Side-chain substitutions in a nanobody against a TfoX N-terminal domain

This site on a bacterial TfoX N-terminal domain-containing protein mixes methionines and loop phenylalanines with charged side chains. A binder has to cover greasy surface without stranding the nearby charges away from water.

Target sequence: MAYDEGLAERIREILADVPDVTEKKMFGGLCLLVSGNMCCGIIDDILMARVGPEQYEECLKLPHAREMDFTGRPMKGMVNVDPEGIAEDEDLSAWIDRCMVFMKTLPRK

Starting nanobody (VHH): QLQLVESGGGLVQAGGSMRLSCAASRNIIHYLMGWHRQAPGKQRELVAKIAGDRTDYADSVKGRFTISRDNTKNTVYLQMNSLKVEDTAVYYCAAIGKGLEIMYWGQGTQVTVSS

Every structure and binding outcome below was computed, with nothing measured at the bench. Numbering runs sequentially along each chain rather than by an antibody scheme, and all substitutions are in the binder.

1. Y57V+I96E changed a CDR2 tyrosine that grazed target M1 and a CDR3 isoleucine that rested against target M26 and F27. In the starting binder, the pair was predicted to impair binding severely. No reliable complex emerged. A carboxylate against those nonpolar side chains was the likelier problem, though neither substitution was tested alone.

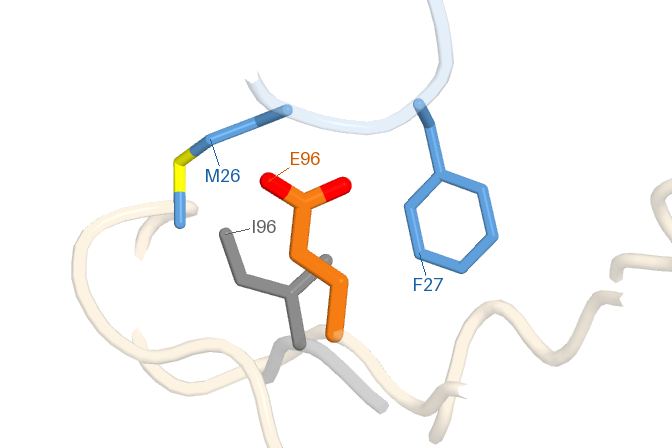
I96E beside target M26 and F27, with the old side chain gray, the new one orange and target residues blue. Dashes in these pictures mark polar contacts in a single prediction; the text goes by what most predictions agree on, which may be fewer bonds.

2. E101G+M103D altered CDR3, where E101 formed salt bridges to target R50 and K109 and a hydrogen bond to the M38 backbone, while M103 lay against target M26 and F27. Predicted affinity declined steeply from the running best. The mutant could not be placed confidently, plausibly because it lost a well-paired charge and gained one facing hydrophobic surface.

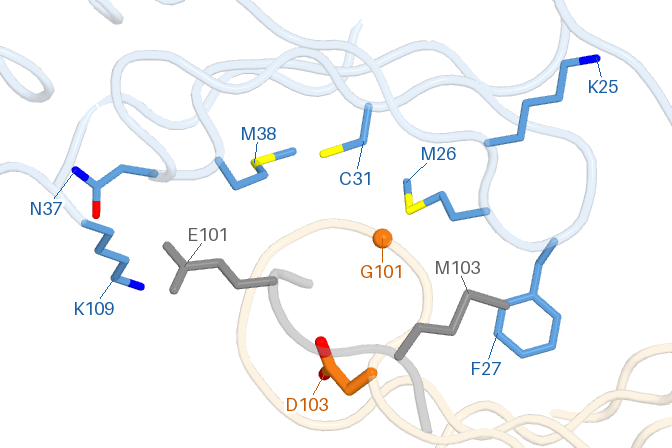
E101G+M103D overlaid on the earlier pose, near target M26, F27, M38 and K109.

3. G52R+L100T replaced a CDR2 glycine that brushed target T71 and a CDR3 leucine nestled among target M26, M38, M68, F70 and M75. The modelled interface was far worse than the running best's. No dependable binding mode remained. Threonine may have been too short and polar for the methionine cluster, or arginine too bulky.

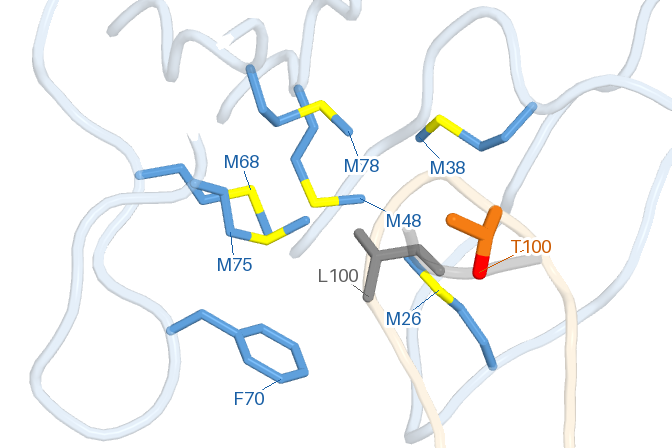
L100T overlaid on the earlier pose, among target M26, M38, M68, F70 and M75.

4. G52T+A95E changed the same glycine near target T71, plus a CDR3 alanine at the edge of target F27. Expected affinity stood far below that of the running best. There was no trustworthy complex to inspect, and such faint original contacts did not explain the drop.

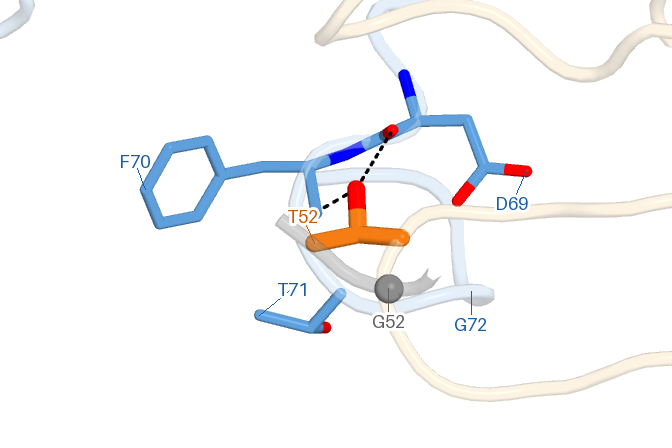
G52T beside target D69, F70, T71 and G72.

5. G34A+A94V enlarged two residues by target F27, which G34 in CDR1 skimmed and A94 in CDR3 contacted directly. Together they were predicted to weaken binding greatly. No convincing pose was found, suggesting that even a few added methyl groups could crowd the space for the ring.

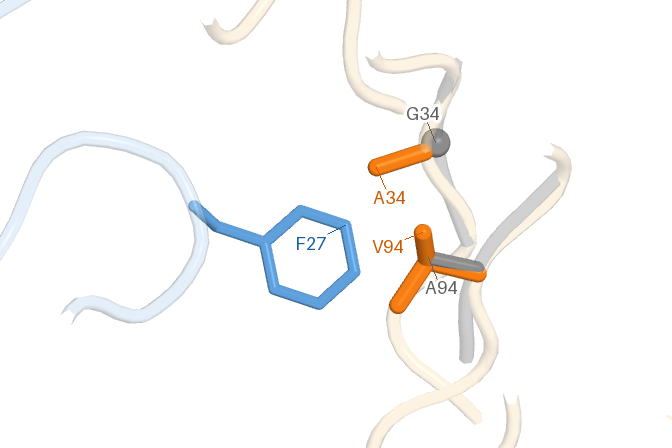
G34A+A94V overlaid on the earlier pose, around target F27.

6. G34L+E101L put leucines in place of the glycine near target F27 and the glutamate bridging target R50 and K109. The affinity prediction was a large decline from the running best. The binder's placement became uncertain. Crowding of the ring and loss of the salt bridges could each have contributed.

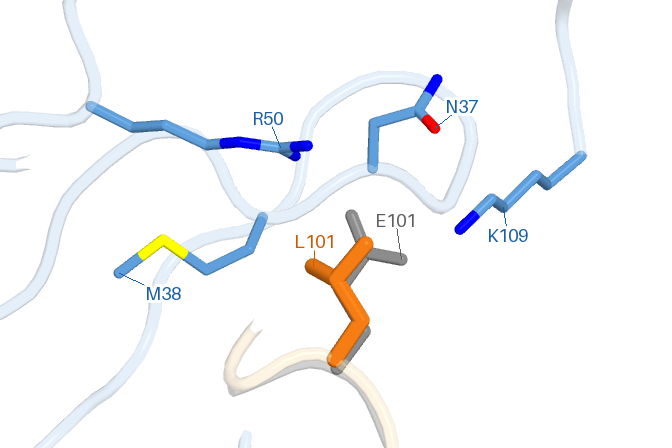
E101L overlaid on the earlier pose, near target N37, M38, R50 and K109.

7. G34E+E101R revisited those positions, one bordering target F27 and the other paired with target R50 and K109. The computed interface fell far short of the running best's. No credible complex formed, perhaps because an acid now faced an aromatic ring and an arginine faced positive charges.

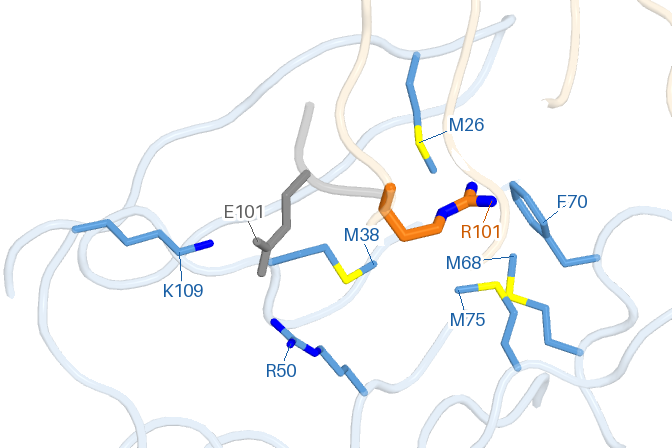
E101R overlaid on the earlier pose, near target M38, R50 and K109.

8. G99E gave a side chain to a CDR3 glycine that lightly touched target M38 and M75. Predicted affinity rose above that of the running best, and the substitution was carried forward. E99 made only glancing contact with target M38, R50 and K109. With no salt bridge of its own, it may have helped through longer-range attraction to that basic patch.

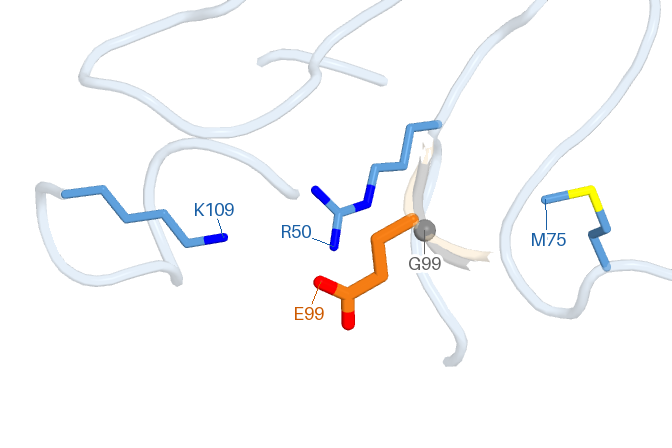
G99E near target R50, M75 and K109.

9. A95I enlarged the CDR3 alanine on the fringe of target F27. Introduced into the G99E binder, it was predicted to impair binding badly. The mutant had no reliable pose. Since glutamate here also accompanied a large loss, a size limit seemed likely, possibly set by the nanobody's own packing.

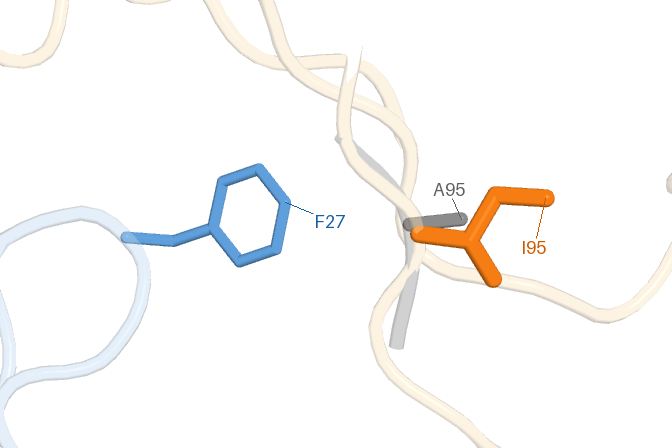
A95I overlaid on the earlier pose, beside target F27.

10. L100Y replaced the leucine that now sat against target M26, M38 and M75. Computed affinity declined from the running best. Y100 kept those partners and added target C31, M68 and F70, while binder K98 also reached target F70. The extra contacts did not explain the loss, but a rigid ring with a hydroxyl may have suited this cluster less well than leucine.

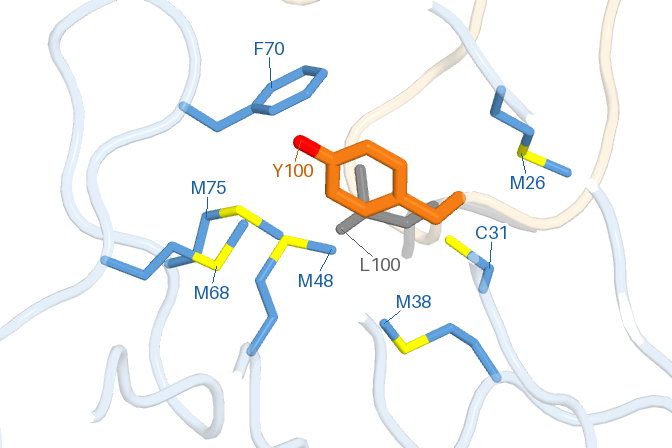
L100Y among target M26, C31, M38, M68, F70 and M75.

11. R54G removed a CDR2 arginine that, in the running best, held target D69 through a salt bridge and a hydrogen bond to its backbone. The predicted interface was worse. Glycine made no lasting contact, and binder H30 lost its hold on target R73, so the arginine probably helped steady the binder along this whole loop.

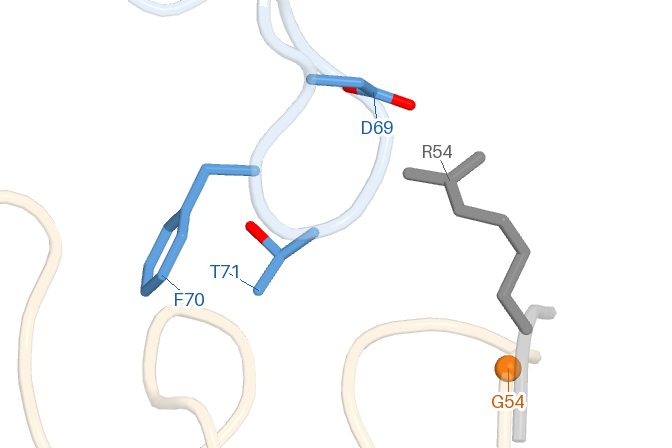
R54G beside target D69, F70 and T71.

12. L32S+R54N changed a CDR1 leucine lying against target F27 and F70, along with the arginine paired to target D69. Modelled affinity stood far below that of the running best. No pose could be trusted. Losing the salt bridge and placing a hydroxyl beside the rings may both have cost something.

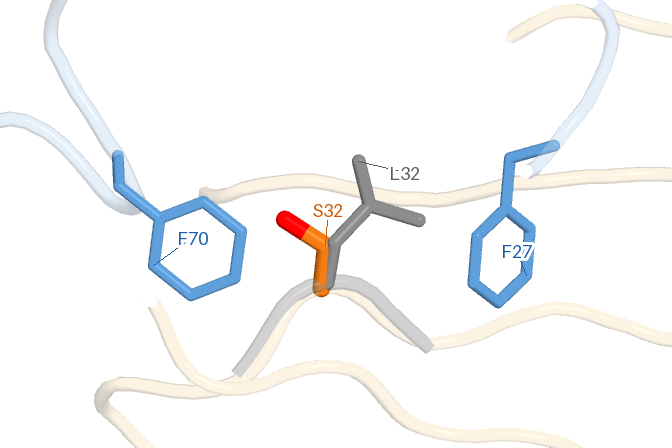
L32S overlaid on the earlier pose, beside target F27 and F70.

13. G52Y+L100G added a ring near target T71 and removed the leucine contacting target M26, M38 and M75. The combination was predicted to damage binding heavily. It gave no well-defined complex. An emptied methionine cluster was a reasonable explanation, although the tyrosine could also have clashed.

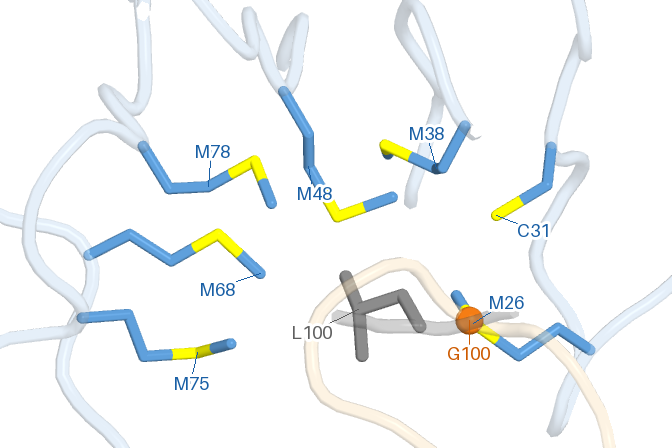
L100G overlaid on the earlier pose, among target M26, M38, M68 and M75.

14. I29L+G52A altered a CDR1 isoleucine with no consistent target contact and the glycine by target T71. The affinity prediction showed no real departure from the running best, so neither was kept. L29 grazed target T71, and A52 brushed target F70, T71 and G72. Position 52 apparently had room for a methyl group.

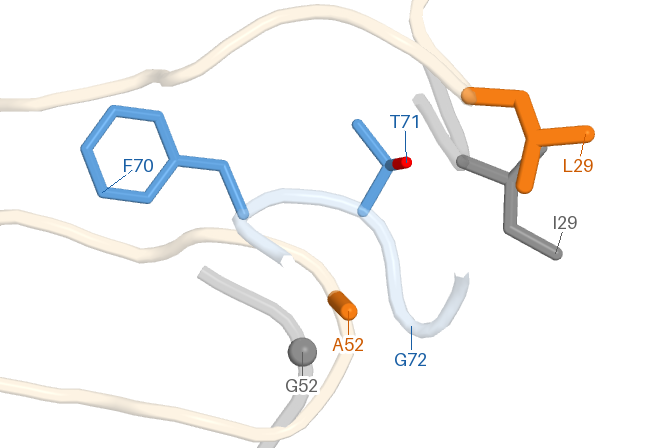
I29L+G52A near target F70, T71 and G72.

15. H30G+K98D removed a CDR1 histidine that leaned on and hydrogen-bonded to target R73, and reversed the charge of a CDR3 lysine that skimmed target M75. The modelled interface was better than the running best's, and both were carried forward. D98 formed a salt bridge with target R73 and a hydrogen bond with target T71, while G30 only grazed them. The acid may have taken over as the arginine's partner, but the two effects were not separated.

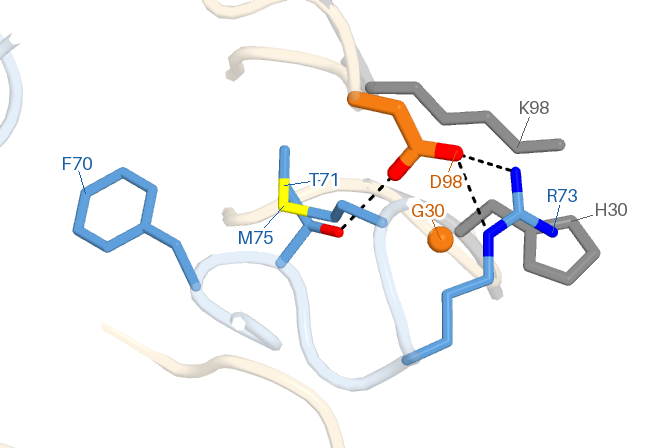
H30G+K98D near target F70, T71, R73 and M75.

16. G30H+A51E restored histidine where glycine had brushed target T71 and R73, and replaced a CDR2 alanine seated against target T71. Predicted affinity dropped far below that of the running best. H30 touched target R73 again, but the binder shifted, and E51 only skirted target D69, F70 and T71. Binder R54 lost target D69, and binder L32 lost target T71. Because earlier designs had accommodated histidine, the glutamate's bulk or its repulsion from D69 was the stronger suspect.

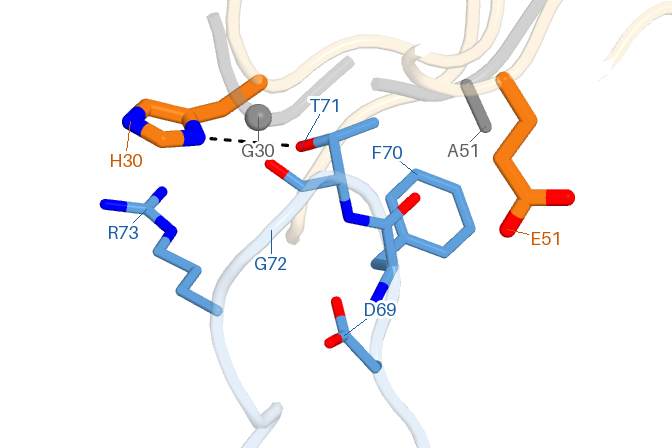
G30H+A51E along target D69, F70, T71, G72 and R73.

17. L32A+D98E shortened the leucine contacting target F27, F70 and T71, and lengthened the aspartate bonded to target T71 and R73. The pair was predicted to improve binding, and this mutant became the running best. A32 kept the leucine's partners, and binder I96 gained contact with target F70. E98 gave up the aspartate's polar bonds and merely brushed target M75. The smaller residue at 32 may have let the surfaces settle closer.

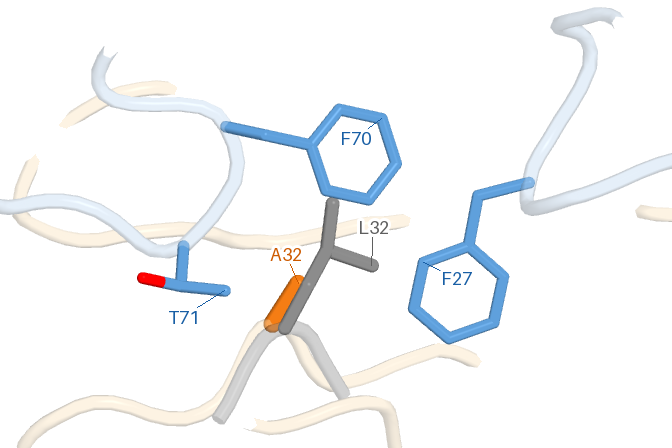
L32A beside target F27, F70 and T71.

18. A32L returned leucine to the position facing target F27, F70 and T71, leaving binder E98 in place. Computed affinity declined from the running best. Leucine touched the same residues, but the contact between binder I96 and target F70 vanished. This isolated a benefit from alanine, probably that of leaving room for its neighbor's packing.

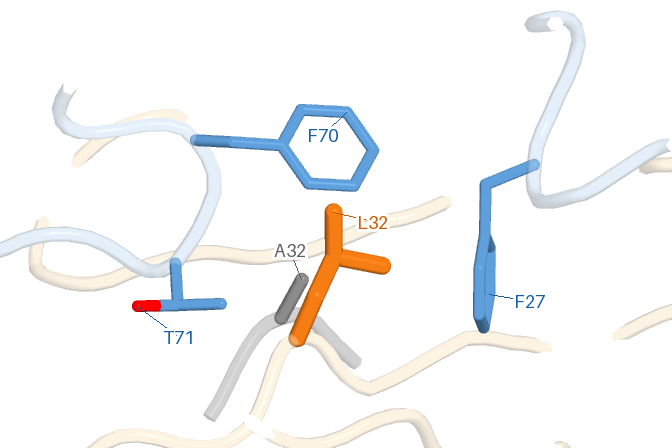
A32L beside target F27, F70 and T71.

The best design overall was mutant 17, carrying H30G+L32A+K98E+G99E relative to the start. It was predicted to bind far better than the starting nanobody, with moderate confidence in the modelled interface.

Final sequence: QLQLVESGGGLVQAGGSMRLSCAASRNIIGYAMGWHRQAPGKQRELVAKIAGDRTDYADSVKGRFTISRDNTKNTVYLQMNSLKVEDTAVYYCAAIGEELEIMYWGQGTQVTVSS

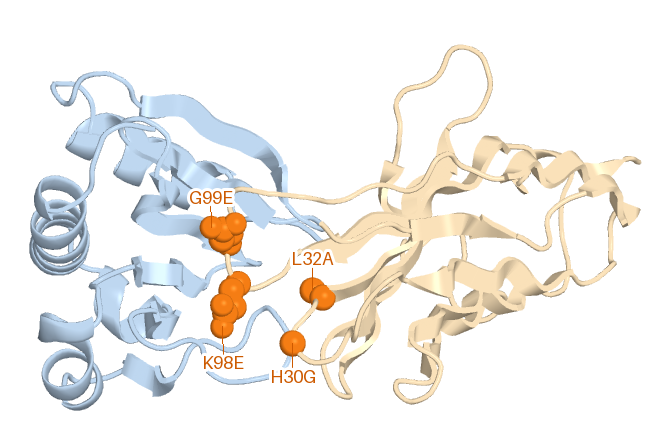
The final complex, with the target pale blue, the binder pale orange and side chains that differ from the start as orange spheres.

The predictions favored a close, largely nonpolar fit around target M26 and F27, supplied by binder A94, I96 and M103 together with framework H36 and L46, while binder K49 hydrogen-bonded to the F27 backbone. They preferred alanine to leucine at binder position 32, and leucine to tyrosine at 100 against the methionine cluster. Around that core they favored matched charges: binder R54 for target D69, and binder E101, supported by E99, for target R50 and K109. Glycine at 30 with an acid at 98 also fared well, although that acid's salt bridge was dispensable.

The predictions argued against bulk at binder position 95. On the weaker evidence of paired substitutions, they also disfavored enlarging 34 or 94, going beyond alanine at 52, placing acids at 51, 96 or 103, shrinking L100, and giving up the negative charge at 101.